Student: The target is a bacterial ribulose-phosphate 3-epimerase: MIKIAPSLLACDFSRLEEEIRDVEKGGADLLHLDVMDGHYVPNITFGPVIVRAIRKLTKLPLDVHLMITDPEKYTPQFIESGADKITFHIEVKKNPIPLIKKIKLLGSKAGLSLNPETPIESLDGFLNLVDSILVMSVNPGFGGQHFIETSCEKIKHYKEMKEEKSLNFDIEVDGGVTLENAQKLIQSGVNTLIAGTTIFHTKDRKKTIQLLKGTY

The starting binder is a nanobody: QVQLVESGGGLAQAGGSLRLSCAASGRTLSGHNMAWFRQPPGKEREFVAAGSGNGEYTYYADSVKGRFTISRDNAKNTVYLQMNSLKPEDTAVYYCAAEGPLTSGGGRRYGYWGQGTQVTVSS

In silico complex, binder last:
Amino acid sequence: MIKIAPSLLACDFSRLEEEIRDVEKGGADLLHLDVMDGHYVPNITFGPVIVRAIRKLTKLPLDVHLMITDPEKYTPQFIESGADKITFHIEVKKNPIPLIKKIKLLGSKAGLSLNPETPIESLDGFLNLVDSILVMSVNPGFGGQHFIETSCEKIKHYKEMKEEKSLNFDIEVDGGVTLENAQKLIQSGVNTLIAGTTIFHTKDRKKTIQLLKGTY
Amino acid sequence: QVQLVESGGGLAQAGGSLRLSCAASGRTLSGHNMAWFRQPPGKEREFVAAGSGNGEYTYYADSVKGRFTISRDNAKNTVYLQMNSLKPEDTAVYYCAAEGPLTSGGGRRYGYWGQGTQVTVSS
């Protein structure tokens, strides 16, 4: 079953509650929360105080994507604030295993992400330890980028490894997800489509969510 | 059905010690992460300590590090929290939590919770 995770970065934060309720009623399966520190990526978004506010507004799972240089330092605060899953980048942790285990001990699901230029095999040794992987299909930190087509090769690789090793991690994609490419991504093996402007900048969020799932 | 039952709470003096126990029934604790949380009066529930199912990793909140020790006895299907050098701010209801059930795509890892045991530390 395909899951849709609206990226709240694209919502109207002056109307945050209404935006969340609209996508929740529209059939969103979880919310994707992009955390940026201005150092790992050249943008600053929000921290634990905003995640805590969002937690009070919804019971949907909160998927916190840490695009920060020191995820180990800040992970406890995000989990305390209501994160259900913490995803961090392989590029910032040479050995991700201790942080994966810490996330799990703190009660969160753990995910690993990789950037478009990061070699596909960089996650292979950790697939049995994570609950999800996130394939970035744009460079993180900037909105409005176009989908990077080589991301489908990564998705197919991880689907094959998941099947060969009988693993249970979810495969997620983020960046440039549109109605036009969603079915190709699903066919490549993705389990969760993360989409921002595609969902929030439409008149009918429910229809768009259903079209992304392929159930309209 | 998985049940977790905490015991060992009560009244202690500052500087004293208590040992909390969490007995599990309905499945074995072996191989599963276990944790202690607490809810101080008028505050949200907060993380205290956790231990991995294989015994390799433990993690403690900064406020209790060096004073509290999580341990387990798989033969008794029980998790413990040894609480030393108690402070008045350790006053809370303490909850035992167990990993599971893990669902795809959402939800937290600690899905089984006890009813809690009161710890009160007087100055």
């Amino acid at each position: 079953m395909i899951k849709i995770a609206p990226s709240l970065l694209a919502c109207d934060f002056s109307r945050l509650e209404e935006e969340i309720r609209d996508v929740e009623k529209g059939g969103a399966d979880l919310l994707h929360l992009d955390v940026m520190d201005g150092h790992y990526v050249p943008n600053i978004t929000f921290g634990p105080v905003i995640v805590r506010a969002i937690r009070k507004l919804t019971k949907l799972p909160l998927d916190v994507h840490l695009m920060i240089t020191d995820p180990e330092k800040y992970t406890p605060q995000f989990i305390e604030s209501g994160a259900d899953k913490i995803t961090f980048h392989i590029e910032v942790k040479k050995n991700p295993i201790p942080l994966i285990k810490k996330i799990k001990l703190l009660g969160s699901k753990a995910g690993l992400s990789l950037n478009p230029e990061t070699p596909i095999e960089s996650l292979d040794g950790f697939l049995n330890l994570v609950d999800s992987i996130l394939v970035m299909s744009v460079n993180p930190g900037f909105g409005g980028q176009h989908f990077i087509e080589t991301s489908c090769e990564k998705i197919k690789h991880y689907k094959e490894m998941k099947e060969e090793k009988s693993l249970n991690f979810d495969i997620e994609v983020d960046g440039g997800v549109t109605l036009e490419n969603a079915q190709k991504l699903i066919q490549s093996g993705v389990n969760t489509l993360i989409a921002g402007t595609t969902i929030f900048h439409t008149k009918d969020r429910k229809k768009t969510i259903q079209l992304l799932k392929g159930t309209y | 059905q998985v049940q977790l039952v905490e015991s060992g709470g009560g009244l202690a003096q500052a500087g004293g010690s208590l040992r909390l126990s969490c007995a599990a029934s309905g499945r074995t604790l072996s191989g599963h992460n276990m944790a202690w949380f607490r809810q101080p009066p008028g505050k949200e529930r907060e993380f205290v300590a956790a231990g991995s199912g294989n015994g390799e990793y433990t993690y403690y909140a900064d406020s209790v590090k060096g004073r509290f020790t999580i341990s387990r006895d798989n033969a008794k299907n029980t998790v413990y929290l040894q609480m030393n050098s108690l402070k008045p701010e350790d006053t809370a209801v303490y909850y035992c939590a167990a990993e599971g059930p893990l669902t795809s795509g959402g939800g937290r890892r600690y899905g089984y919770w006890g009813q809690g045991t009161q710890v009160t530390v007087s100055s």

Where do they meet?

Tutor: Mainly at a target helix and nearby loops. Numbering each chain sequentially, binder N33, A50 and Y110 rest against target L105, while binder F47 and Y59 cover target L106. In CDR3, R108 and R109 form salt bridges with target D84 and D131, respectively. All structures and binding changes here are computed, not measured.

Student: What does R109Y do?

Tutor: It is predicted to weaken binding. Tyrosine still lies against target K104, G107, S108 and K109, but the salt bridge to D131 and the backbone hydrogen bond to G107 disappear. Those apparently outweigh any relief from removing a positive charge beside K104.

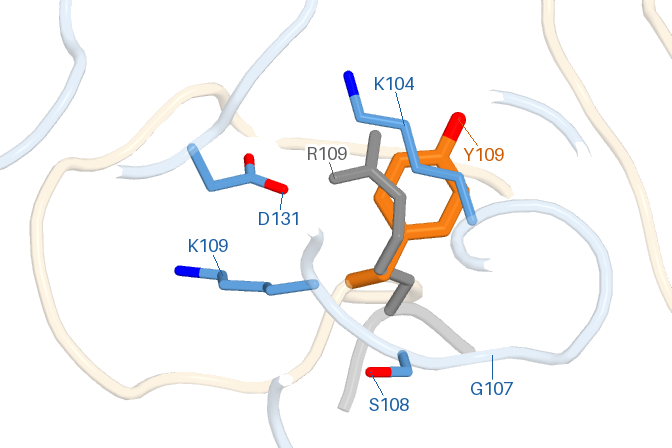
R109Y beside target K104, G107, K109 and D131, with the old side chain gray, the new one orange and target residues blue. The close-ups each come from a single predicted structure, whose polar contacts are dashed; some don't hold up in repeat predictions, and the text doesn't count them.

Student: And G51E/Y110D?

Tutor: Predicted binding weakens sharply, leaving no reliable pose. In the parent, G51 only grazes target L105, whereas Y110 covers target L105 and G107 and hydrogen-bonds to the L105 backbone. Losing that ring is a plausible cause, but the mutations aren't separated.

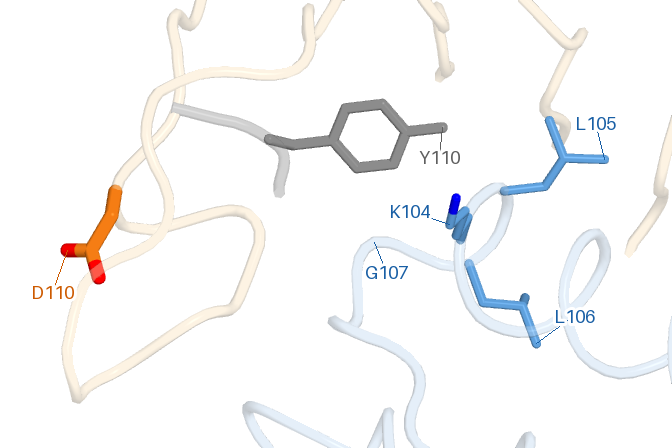
Y110D laid onto the parent's pose, with target K104, L105, L106 and G107.

Student: What about G111Q?

Tutor: It is predicted to strengthen binding, and this candidate becomes the parent. Neither residue at this CDR3 position keeps contact with the target. Nearby, binder G105 replaces T103 and G106 in making a backbone hydrogen bond to target K109, so the loop may settle differently.

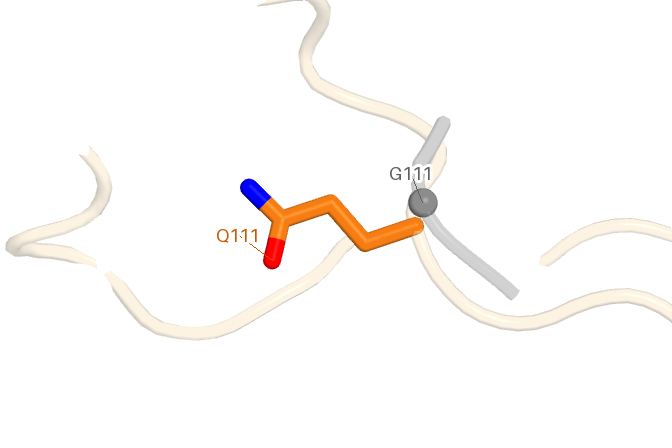
G111Q, with no target residue close enough to draw.

Student: How does R109K fare?

Tutor: It is predicted to diminish binding greatly, and the binder can't be placed with confidence. Positive charge alone seems insufficient. Arginine's longer reach and flat guanidinium group may be what lets it both lie along the target loop and pair with D131.

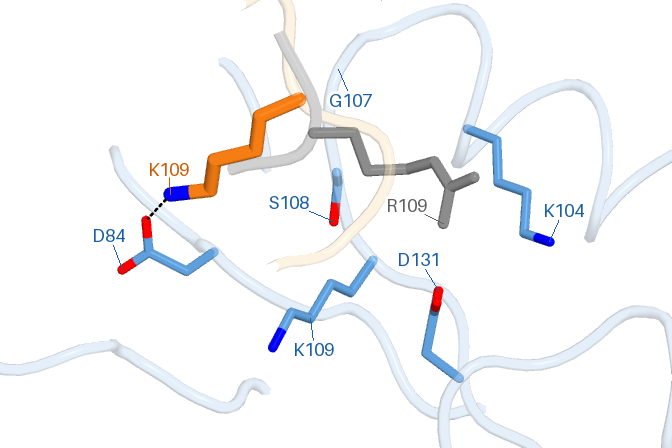
R109K near target K104, G107, K109 and D131.

Student: And T103D?

Tutor: Predicted binding is essentially unchanged, so the parent stays. Neither threonine nor aspartate here in CDR3 holds a steady target contact, although binder R108 gains packing against target D84.

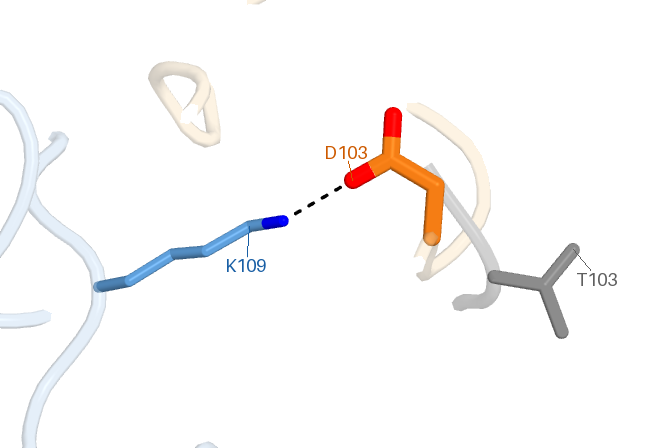
T103D beside target K109.

Student: What happens with R108Y?

Tutor: Binding is predicted to weaken. Arginine pairs with target D84 and hydrogen-bonds to the backbones of I79 and A83. Tyrosine instead bonds to the target's L106 backbone and leans on G107, apparently a poor trade for that charged network.

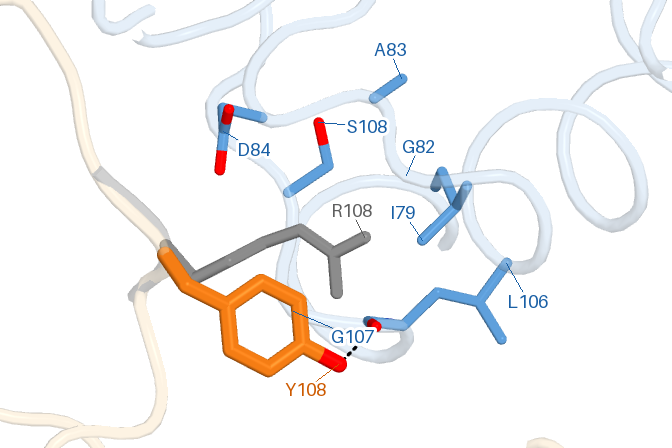
R108Y among target I79, A83, D84, L106 and G107.

Student: And G105A/G106R, in the same loop?

Tutor: The pair is predicted to diminish binding. Binder position 105 loses its backbone hydrogen bond to target K109, and the new arginine merely brushes target P61 and K109. The lost bond may matter, though neither mutation is isolated.

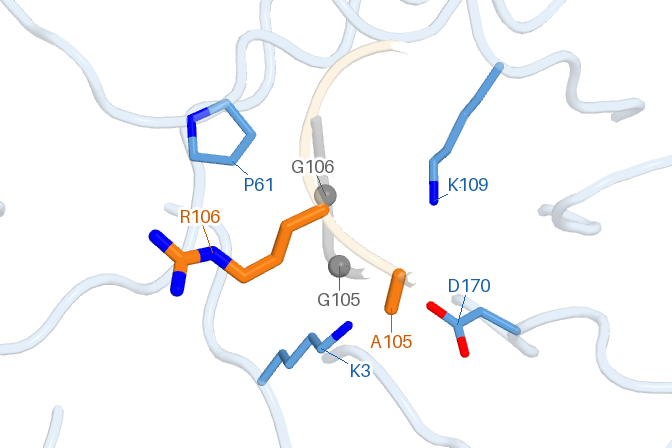
G105A/G106R near target K3, P61, K109 and D170.

Student: What about G105T/G106P?

Tutor: Predicted binding stays about level, and the parent is kept. Threonine preserves the backbone bond to target K109, while proline settles against target K3 and P61. Neither glycine seems indispensable, but extra contact brings no clear gain.

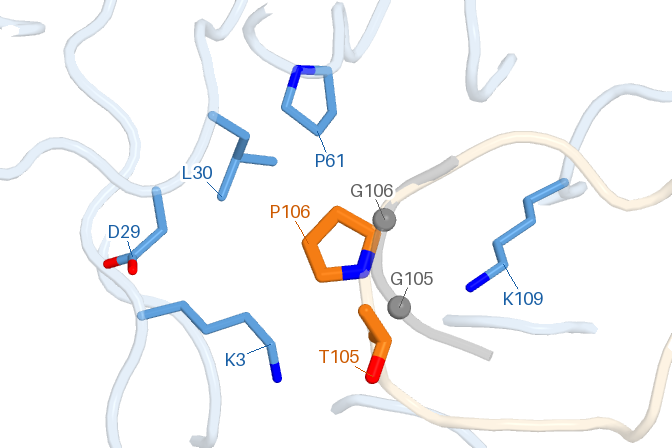
G105T/G106P near target K3, P61 and K109.

Student: What does Y59P do in CDR2?

Tutor: It is predicted to weaken binding severely, with no dependable pose. The parent's tyrosine lies across target K102 and L106. Proline removes that broad ring and a backbone hydrogen-bond donor, so it may disturb both the contact and the binder's strand.

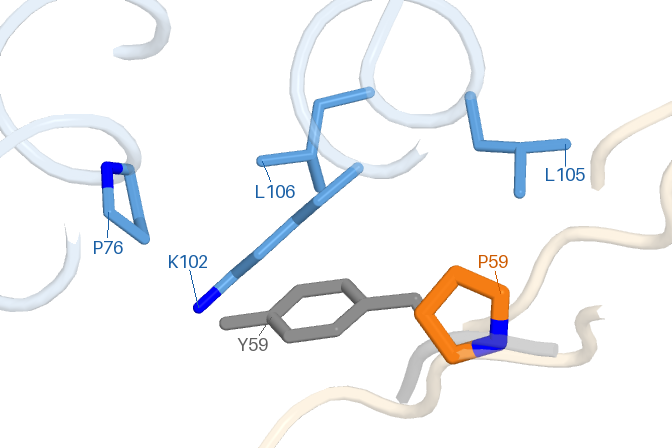
Y59P beside target K102, L105 and L106.

Student: And A50E?

Tutor: Predicted binding diminishes steeply, and no convincing complex emerges. This small CDR2 alanine sits against target L105. Glutamate probably forces both bulk and charge against a nonpolar side chain.

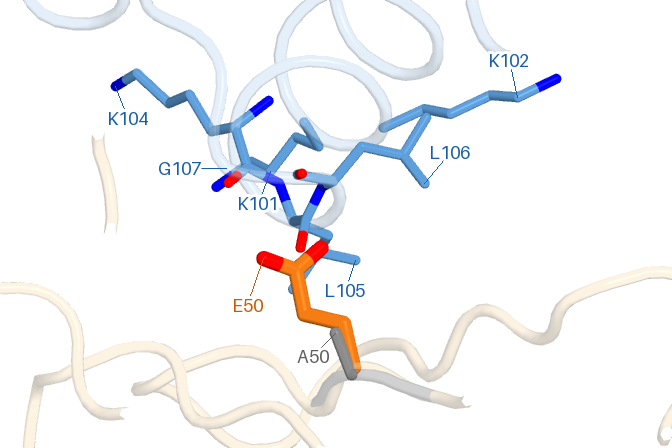
A50E overlaid on the parent's pose, near target K101, L105 and L106.

Student: How about G51H/G105K?

Tutor: This candidate is predicted to weaken binding. Histidine, like glycine, only skims target L105, while the backbone bond from binder position 105 to target K109 is lost. A new salt bridge between binder E56 and target K101 apparently fails to compensate. Either mutation could be responsible.

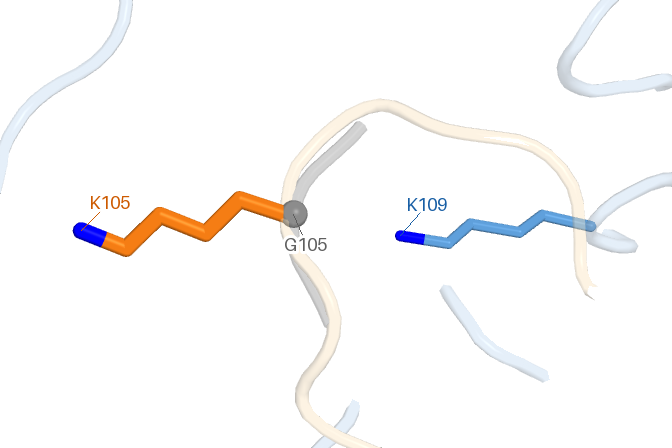
G105K beside target K109.

Student: And N33I in CDR1?

Tutor: It is predicted to diminish binding. Isoleucine keeps asparagine's contact with target L105 and adds K104. However, among other shifts, binder Y110 loses its packing on target L105, and binder R109 on target K109. A more hydrophobic residue may cost more than it gains if it unsettles its neighbours.

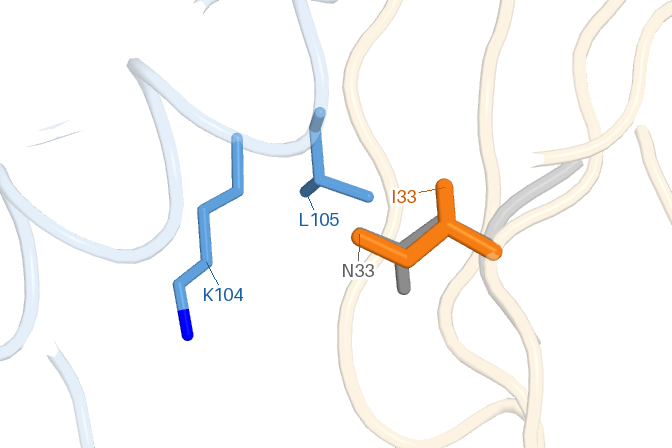
N33I beside target K104 and L105.

Student: What about A50Y?

Tutor: Binding is predicted to weaken drastically, with no trustworthy pose. Since both glutamate and uncharged tyrosine fare so poorly, the likely shared problem is size: alanine seems to fill a tight space against target L105.

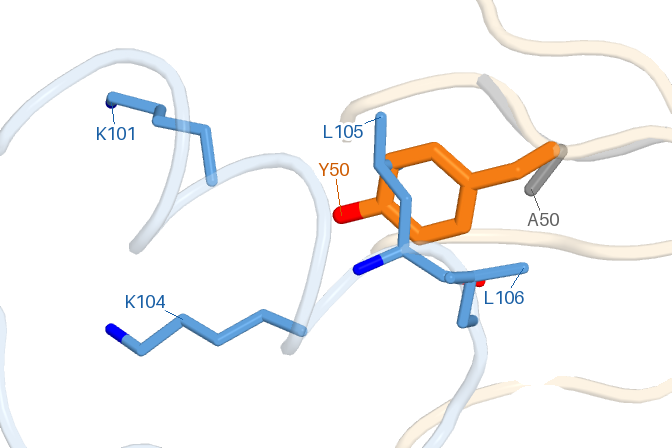
A50Y placed on the parent's pose, near target K101, K104, L105 and L106.

Student: And G31N?

Tutor: It is predicted to boost binding, making this candidate the parent. Neither residue at this CDR1 position steadily touches the target. Elsewhere, binder Y59 gains packing on target L105, and binder R108 on target D84, so the benefit may be indirect.

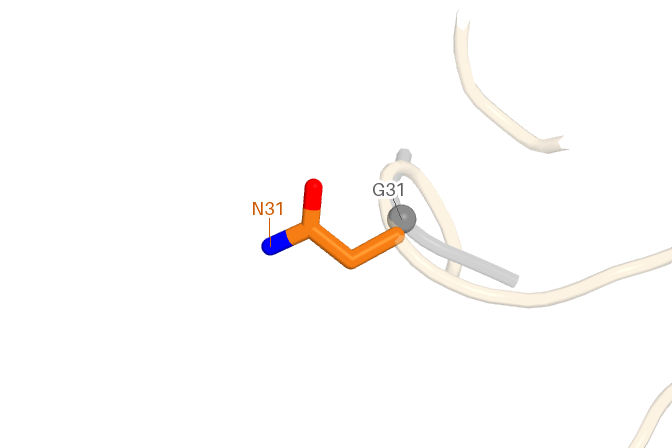
G31N, with no target residue near enough to show.

Student: What does G105S do?

Tutor: It leaves predicted binding much the same, and isn't carried forward. Serine retains glycine's backbone bond to target K109, which fits the idea that the main chain does the work here.

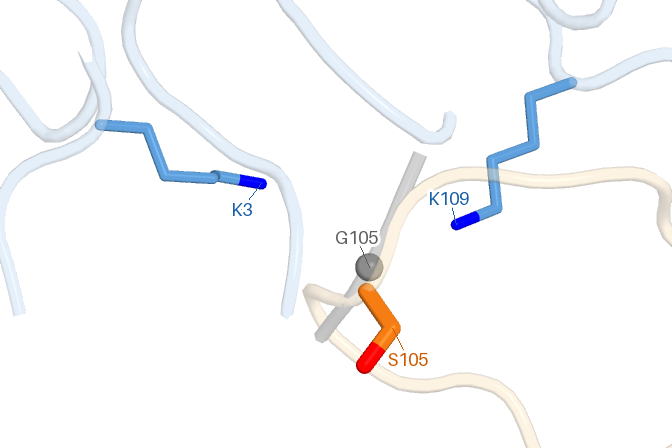
G105S near target K3 and K109.

Student: And S52D/T103D?

Tutor: Together they are predicted to strengthen binding, and both are kept. CDR2 position 52 grazes target L105 before and after, position 103 loses a faint touch on target K109, and binder R108 loses packing on target D84 while keeping the salt bridge. These contacts don't explain the gain. T103D alone is neutral in an earlier parent, which hints at S52D without isolating it.

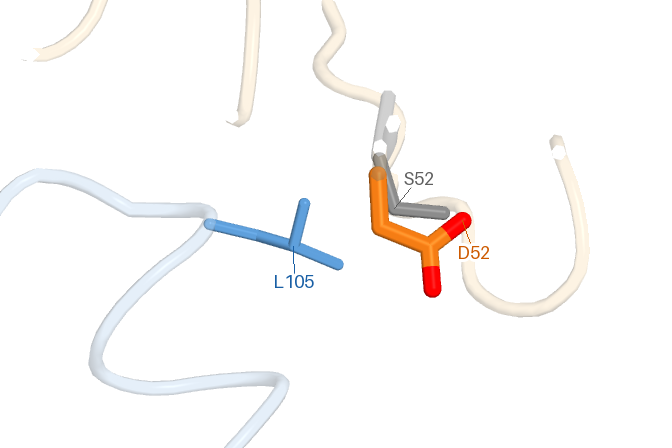
S52D beside target L105.

Student: Which candidate is best overall?

Tutor: The one carrying G31N/S52D/T103D/G111Q, predicted to bind far more strongly than the start, with a confidently modelled interface: QVQLVESGGGLAQAGGSLRLSCAASGRTLSNHNMAWFRQPPGKEREFVAAGDGNGEYTYYADSVKGRFTISRDNAKNTVYLQMNSLKPEDTAVYYCAAEGPLDSGGGRRYQYWGQGTQVTVSS

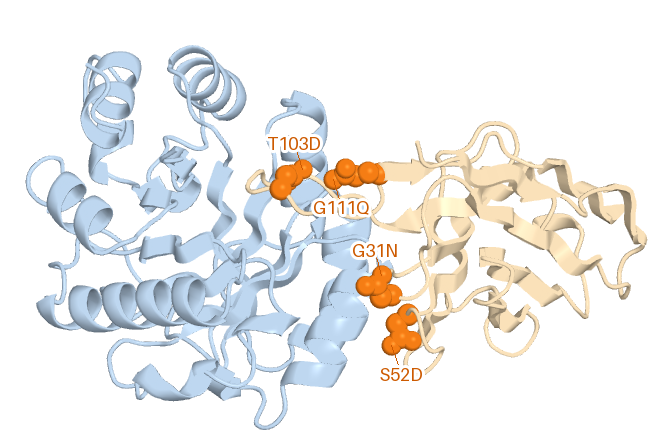
The final complex, target pale blue and binder pale orange, with side chains that differ from the start as orange spheres.

Student: So what does this target want from a binder?

Tutor: The predictions favor a snug cover over target L105 and L106: small A50, aromatic F47, Y59 and Y110, and asparagine over isoleucine at 33, with Y57 alongside on target K101. They favor arginines at binder 108 and 109 to reach target D84 and D131, and a residue at 105, such as glycine or serine, that keeps its backbone bond to target K109.

They disfavor bulk at binder 50, proline at 59, tyrosine in place of either arginine, even lysine at 109, and probably aspartate at 110. The predicted gains come from polar mutations at positions with little or no direct contact, leaving the central contact residues intact.